# A nanobody interface with a Campylobacterales peptidylprolyl isomerase

The site on this peptidylprolyl isomerase from Campylobacterales poses a mixed chemical problem. Aromatic and aliphatic side chains lie among acidic residues and exposed backbone groups, so a binder must cover nonpolar surface while satisfying the polar atoms it shields from water. All structures and mutational effects described here come from computation, and none has been measured experimentally.

Target sequence: MTRIKKNTLVVLNIILKNDKGDIIVDKEELTYLHGGYNQIFPKLEQKLENKAIGDVFELILTPAEAFGEIDDSLIVKELLENLPKEISIGLELDGENGMIYIVENIEQEYAILNANHELAGITLLASGEILEVKHLSDKVVKELLKEEKH

Starting nanobody (VHH) sequence: DVQLVESGGGLVQPGGSLRLSCAASGRPVSSLTTGWFRQAPGKAREFVVAITWNGGTLDAVSLEGRFTISRDNAKNTVYLQINSLRPEDTAVYYCASFRFGLGRNPYREDDYDYWGQGTLVTVSS

In silico complex, binder last:
């Protein structure tokens, strides 16, 4: 039985939900190279160590373990009179600091603008199943980690 | 959406050190994986080092730890510190980045969406 170790090519399916149960990623097939190459969340990689085909997994990822904590300095409350008249939630606006802000909320006289990653501050519930496990030679790993072959 | 500008290249003596900068705009560097690649004359572009969105670092084993990446979120800038410079380090150094996505490979240049123009480092022999 082949188990997930360093330099193992792993195929899995994954469901990601927020802490309210809303689906963020719905049972997508994912292939990654196991071994600290940072292709998936590190805590998920640790959870998958020693698993085999058919094994299931479930874990909770804090924001720090997922898309990061909210940085409050990247959230701005701006008067609607200072913004384009046709703003909507999801619109991208250029800020004076060179950052791109997304309109997160529109209130009666203000809009909330946010330059954080859209999934920052979110706790993730991750679950899925190991579909394939294949140990790779050092030569094949080196080739997979290269950018160009020809 | 994201623009990257490298600086700090130049002519250096063997054994010296150099610090390259990659100033980013558009998105916070804390939400990006940022890598350095280099291309010597007549050779393919190769991975040097990366810092991931969550602060982890990756380097090319063949470079023997002489290359260190760091990040300054307040300045929205990523740095490459190159120590113990050798003539074979002569290359154009490129900064590149991508937003986090599962299954992205930080070692692979095709996974990077945004690229700087490059800065030349020349190590005299």
């Amino acid at each position: 039985m082949t188990r997930i170790k360093k330099n193992t090519l792993v195929v899995l399916n994954i469901i990601l939900k927020n802490d309210k149960g809303d689906i963020i990623v719905d049972k997508e097939e994912l292939t990654y190279l196991h071994g600290g190459y940072n292709q998936i969340f590190p805590k998920l990689e640790q959870k998958l160590e020693n698993k085999a085909i058919g094994d299931v997994f479930e874990l909770i990822l804090t924001p720090a373990e997922a898309f990061g904590e909210i940085d409050d300095s990247l959230i701005v409350k701006e008067l609607l009179e200072n913004l384009p008249k046709e703003i909507s939630i999801g619109l991208e606006l250029d800020g004076e600091n060179g950052m791109i802000y997304i309109v997160e909320n529109i209130e009666q006289e203000y809009a909330i603008l946010n330059a954080n990653h859209e999934l920052a501050g979110i706790t993730l519930l991750a679950s899925g199943e190991i579909l394939e496990v294949k140990h790779l030679s050092d030569k094949v790993v080196k080739e997979l980690l290269k950018e160009e072959k020809h | 959406d994201v623009q990257l500008v490298e600086s700090g290249g130049g002519l250096v003596q063997p054994g010296g050190s150099l610090r390259l900068s990659c100033a980013a705009s558009g998105r916070p560097v804390s939400s990006l994986t940022t890598g350095w690649f280099r291309q010597a004359p007549g050779k393919a572009r190769e991975f040097v080092v990366a810092i991931t969105w969550n602060g982890g670092t990756l380097d090319a084993v063949s470079l023997e730890g002489r290359f260190t990446i760091s990040r300054d979120n307040a300045k929205n800038t990523v740095y490459l510190q190159i120590n113990s410079l050798r003539p074979e380090d002569t290359a154009v150094y490129y900064c590149a980045s991508f937003r986090f996505g599962l299954g992205r490979n930080p070692y692979r240049e095709d996974d990077y969406d945004y690229w700087g123009q490059g800065t030349l480092v020349t190590v005299s022999s």

Numbering runs sequentially along each chain and follows no antibody scheme. At the outset, the binder's CDR1 loop lies against target L74 and G98 to I100, CDR2 meets Y37, N38, F41 and F67, and CDR3 stretches from target F67 past Q39 to E147. Each mutant is built from and compared with the current lead, the best design up to that point.

## The acidic edge and the CDR1 contact

The first mutant combines T52→H in CDR2 with E109→R in CDR3 and ranks far lower than the starting design. Binder T52 originally rests against target N38 and hydrogen-bonds to it, while E109 has no lasting partner. The mutant cannot be placed reliably on the target. Histidine may crowd N38, but the two effects cannot be separated.

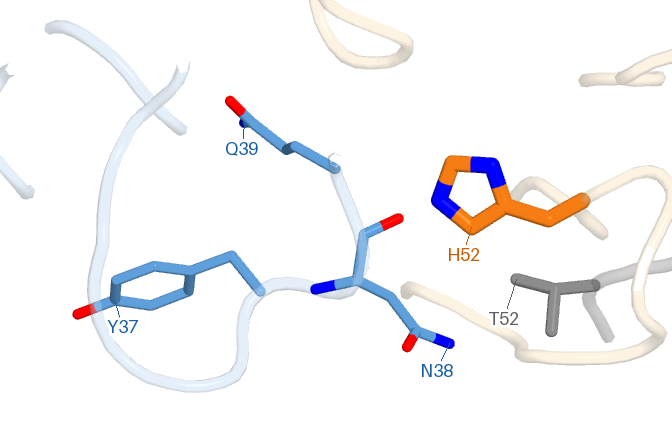
Binder T52→H beside target Y37, N38 and Q39, with the old side chain in gray, the new one in orange and target residues in blue. Throughout, dashed lines are the polar contacts of just the one model drawn; the discussion ignores those that don't recur across predictions.

E109→G alone is predicted to improve binding and becomes the current lead. Where the glutamate made no persistent contact, the glycine backbone hydrogen-bonds to target E147, and binder framework residue R45 gains a salt bridge to the same residue. Removing a carboxylate probably lets this acidic stretch of the target approach more closely.

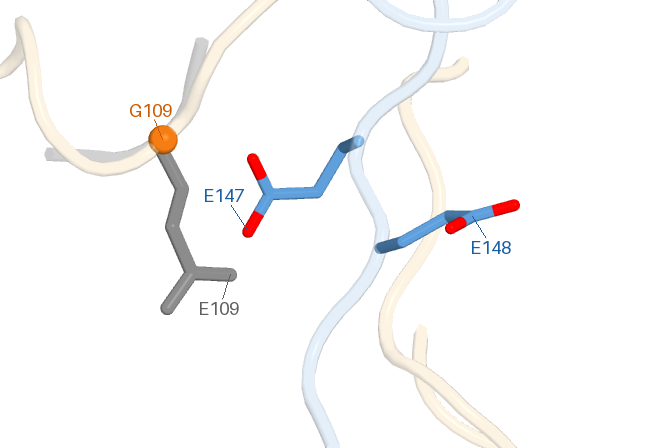
Binder E109→G with target E147 and E148.

With P28→F in CDR1, predicted binding is much weaker. The proline nestles against target L74 and M99, whereas the mutant has no well-defined bound arrangement. This nonpolar patch may have room for a compact ring but not for a projecting phenyl group.

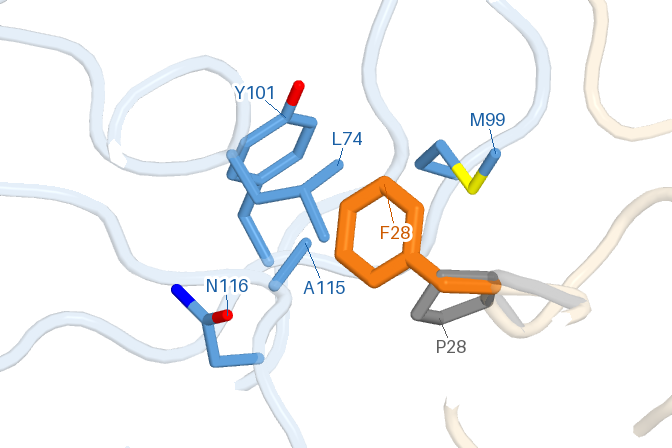
Binder P28→F, overlaid on the earlier design's pose, with target L74, M99, Y101, A115 and N116.

Pairing P28→S with G109→D gives a mutant that scores far below the current lead. The mutations alter both the proline that meets target L74 and M99 and the glycine that bonds to E147, and no dependable complex emerges. Aspartate may be repelled by E147, and serine offers less nonpolar surface, but neither cause is isolated.

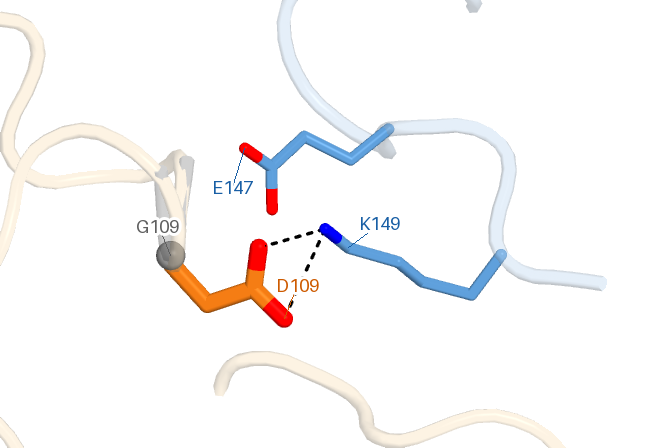
Binder G109→D with target E147 and K149.

## The aromatic surfaces

P28→S together with F100→L in CDR3 ranks lower. Serine only grazes target L74 and M99, and leucine keeps the phenylalanine's contact with target F67 but loses F41. Either change could account for the decline. Since a defined complex survives here with S28, the serine alone seems unlikely to explain the preceding mutant.

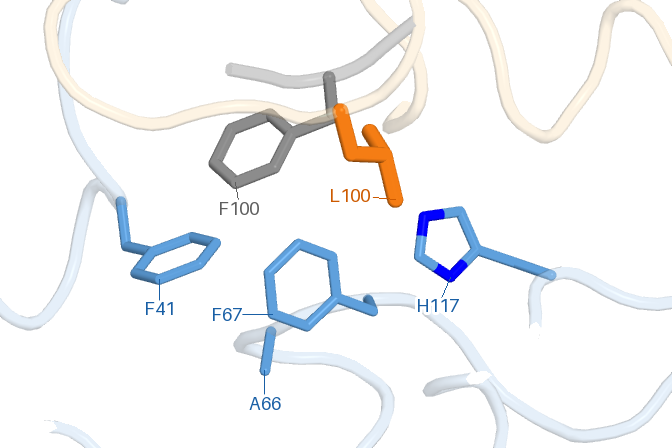
Binder F100→L among target F41, A66, F67 and H117.

Y107→F in CDR3 is predicted to impair binding severely. Both rings lie against target Y37 and L145, so the contacts do not explain the loss. The hydroxyl is the only chemical difference and appears to matter, although no target hydrogen bond to it is evident.

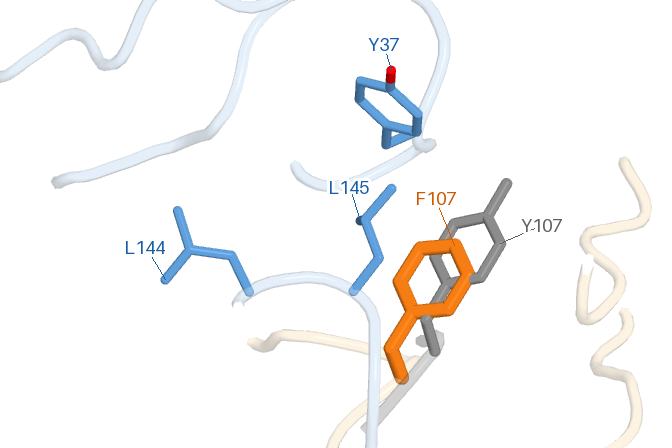
Binder Y107→F with target Y37, L144 and L145.

F100→V scores above the current lead and is carried forward alongside G109. Phenylalanine touches target F41 and F67, while valine touches F67 and H117. The small, branched side chain may fit more easily between the latter pair. Evidently, position 100 can give up its F41 contact without a net predicted cost.

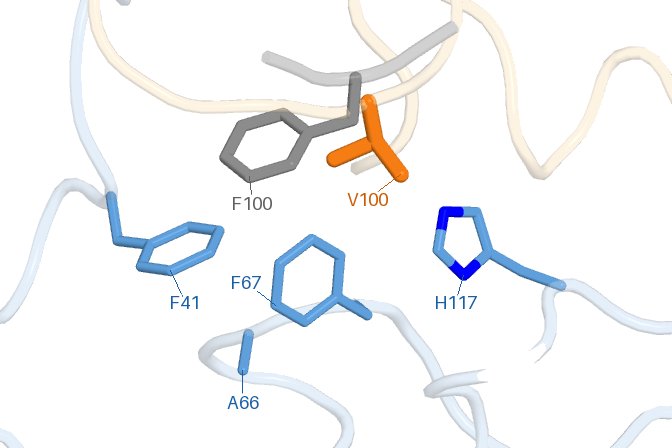
Binder F100→V among target F41, A66, F67 and H117.

## Backbone pairing along the target's strands and loops

G103→W in CDR3 leaves predicted binding about unchanged and is not retained. Glycine pairs with the backbone of target Q39. Tryptophan instead covers target L30, T31, Q39 and I40 and hydrogen-bonds to the T31 backbone, while binder R104 takes over the Q39 pairing. Binder L102 exchanges target I40 for I14, and binder A44 loses target K149. The rearrangement may offset the added packing.

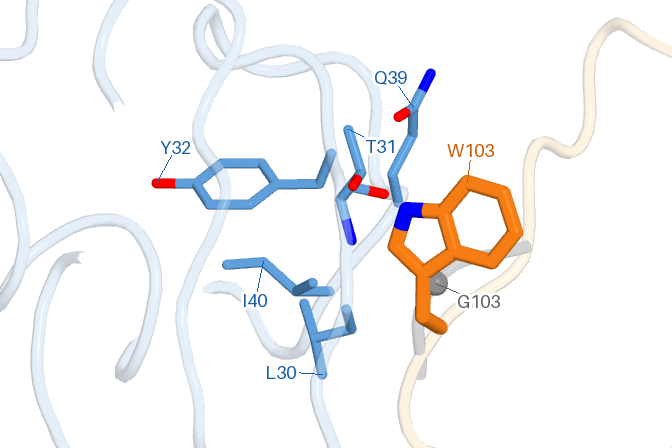
Binder G103→W with target L30, T31, Y32, Q39 and I40.

The CDR3 double mutant R99→N and N105→H ranks far lower. Asparagine gives up the salt bridge to target E118, and histidine stays against target Q39 but loses the hydrogen bond to the L144 backbone. Binder L102, G103 and Y107 also lose their contacts with target I40, Q39 and Y37, respectively. New contacts from binder W53, T57 and Y107 do not compensate. The lost polar interactions plausibly hold the loop in register, though their individual shares are unknown.

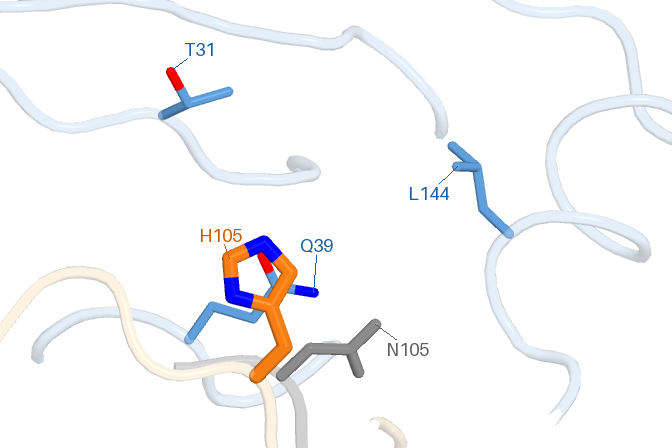
Binder N105→H with target T31, Q39 and L144.

G26→R in CDR1 scores about level with the current lead, which is kept. Arginine preserves the glycine's backbone hydrogen bonds to target G98 and I100, and adds packing against I100 and a salt bridge to D94. The cost of desolvating and ordering a long side chain may cancel these gains.

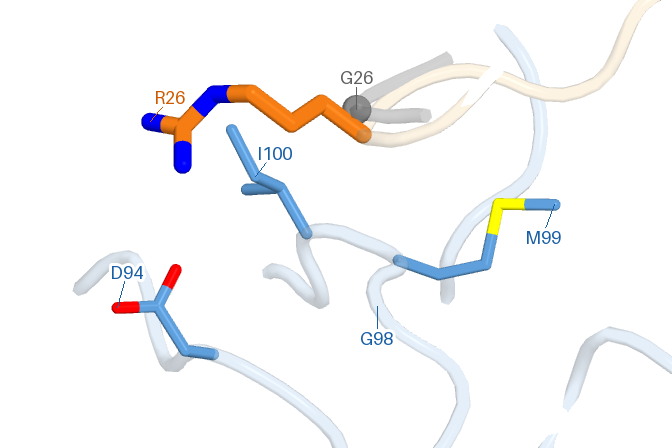
Binder G26→R with target D94, G98, M99 and I100.

Combining G26→W with P106→R in CDR3 makes predicted binding far weaker. In the current lead, G26 pairs with target G98 and I100, and P106 only brushes target Y37, N38 and Q39. The mutant's placement is too uncertain to assign contacts. Position 26 accepts arginine, so glycine is not essential there, but either the bulky indole or the replacement of proline could be responsible.

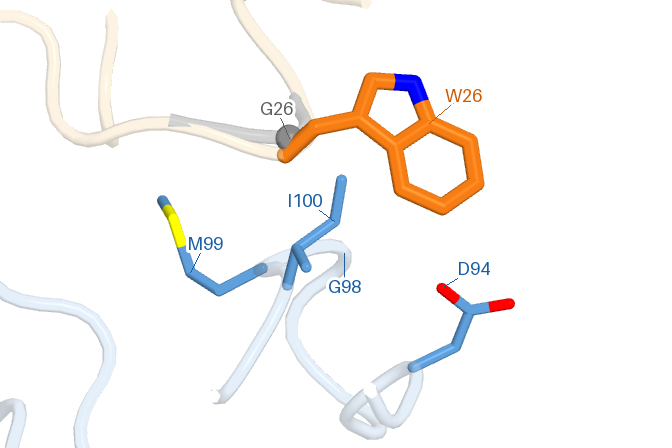
Binder G26→W, overlaid on the earlier design's pose, with target D94, G98, M99 and I100.

## The surface beneath central CDR3

L102→H with G103→Y is predicted to improve binding, and both mutations join the current lead. Leucine lies against target L30, I40 and F41, whereas histidine keeps F41, reaches L16 and V25, and hydrogen-bonds to E28. Tyrosine covers target L30 and T31 and bonds to the T31 backbone. The backbone pairing with target Q39 passes from binder G103 to R104, binder P106 settles onto Q39, and binder S31 loses target H117.

Both new rings offer packing surface and a polar group, which may suit this mixed patch. Tryptophan at 103 makes similar contacts without a predicted benefit, but no mutant separates the contributions of histidine and tyrosine.

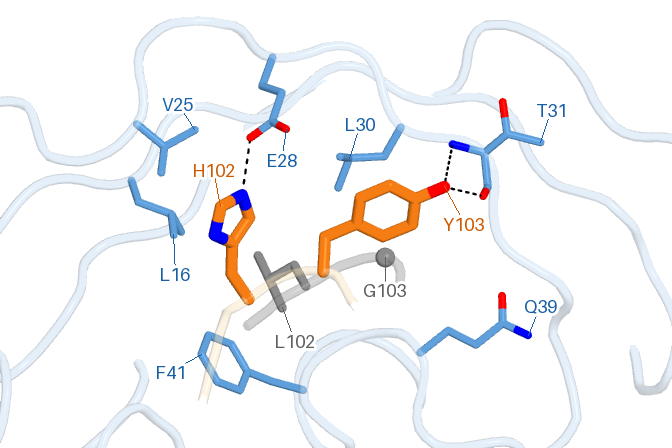
Binder L102→H and G103→Y with target L16, V25, E28, L30, T31, Q39 and F41.

P106→A scores far below the current lead. Proline now rests on target N38 and Q39, while alanine holds no stable contact. Binder Y103 also loses packing against target T31, and the distant P28 loses M99, although binder S25 gains target G98. Such scattered changes suggest that the proline ring shapes the loop and thereby helps to seat the whole nanobody.

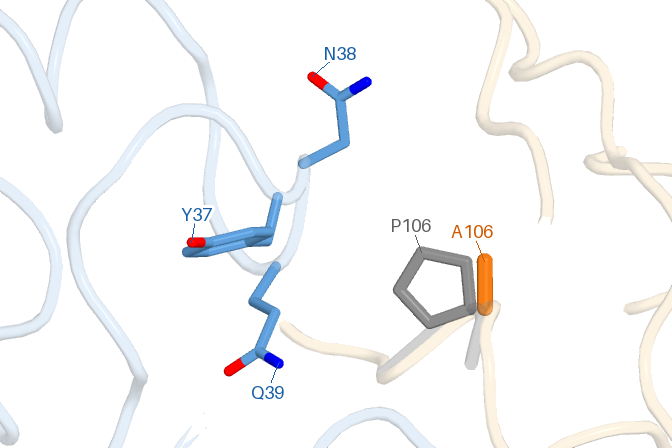
Binder P106→A with target Y37, N38 and Q39.

For G101→I, predicted binding is much weaker. Glycine makes only glancing contact with target F41 and F67, and the isoleucine mutant yields no trustworthy bound structure. There may be no space for a side chain, or the loop may need backbone angles that glycine adopts most easily.

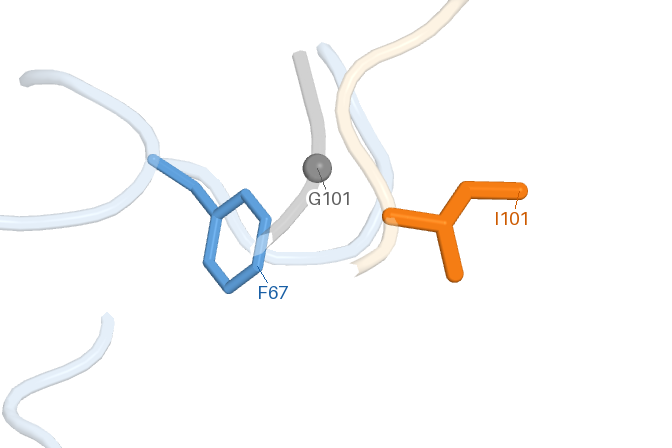
Binder G101→I beside target F67.

V100→R ranks far lower. Valine sits against target F67 and H117, but with arginine the complex is no longer modelled with confidence. A long, charged side chain is probably ill suited to an aromatic recess that accommodates phenylalanine, leucine and valine.

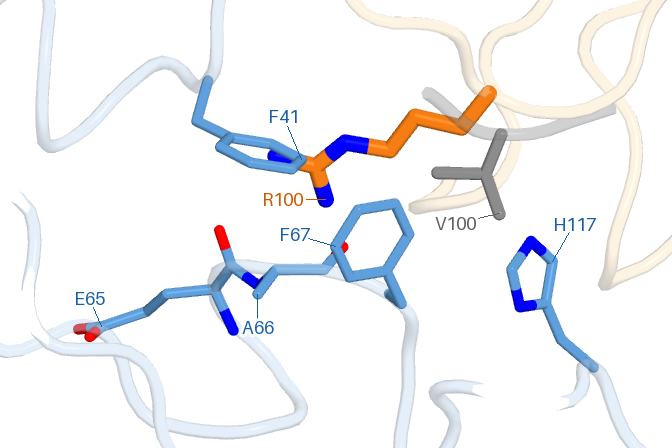
Binder V100→R, overlaid on the earlier design's pose, with target F41, E65, A66, F67 and H117.

Y103→I with D110→K, also in CDR3, is predicted to impair binding greatly. Tyrosine supplies packing on target L30 and T31 and a hydrogen bond to the T31 backbone, whereas D110 has no regular target partner. The mutant finds no reliable orientation. Isoleucine's side chain cannot make that bond, and the charge reversal could disturb the binder's own loop, so the cause remains unresolved.

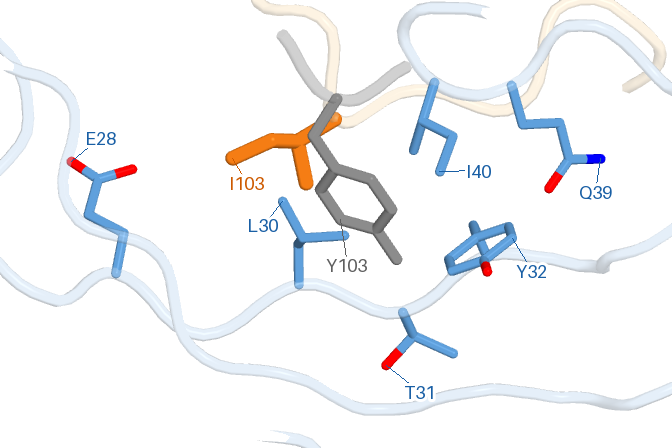
Binder Y103→I with target E28, L30, T31, Y32, Q39 and I40.

## The interface as a whole

The best design carries F100→V, L102→H, G103→Y and E109→G. It ranks far higher than the starting nanobody, and its interface is predicted with confidence.

Final sequence: DVQLVESGGGLVQPGGSLRLSCAASGRPVSSLTTGWFRQAPGKAREFVVAITWNGGTLDAVSLEGRFTISRDNAKNTVYLQINSLRPEDTAVYYCASFRVGHYRNPYRGDDYDYWGQGTLVTVSS

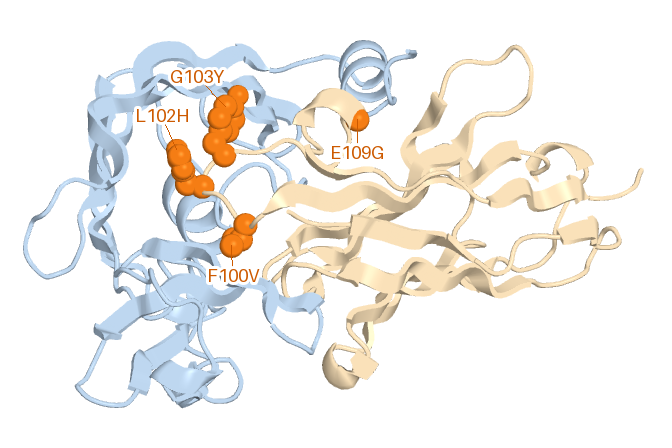
The whole final complex, with the target in pale blue, the binder in pale orange and the side chains that differ from the start as orange spheres.

The predictions favor an interface carried mainly by CDR3. They prefer a compact nonpolar residue at binder position 100 against target F67 and H117, the polar rings H102 and Y103 together across target L16, V25, E28, L30 and T31, and glycine at 109 beside target E147. They also support keeping binder G101, P106 against target N38 and Q39, and Y107, hydroxyl included, against target Y37 and L145. Binder R99, which pairs with target E118, and N105 appear worth keeping, although they are tested only together. Outside CDR3, compact P28 suits target L74 and M99, the backbone at binder position 26 pairs with target G98 and I100, and CDR2 covers target Y37, N38 and F41.

The predictions disfavor bulky residues at binder positions 28 and 101, arginine at 100 and, probably, an acid at 109. Extra contacts alone, as with R26 or W103, bring no clear predicted gain, so a new side chain is best judged by how well it fits and by what it does to the surrounding loop.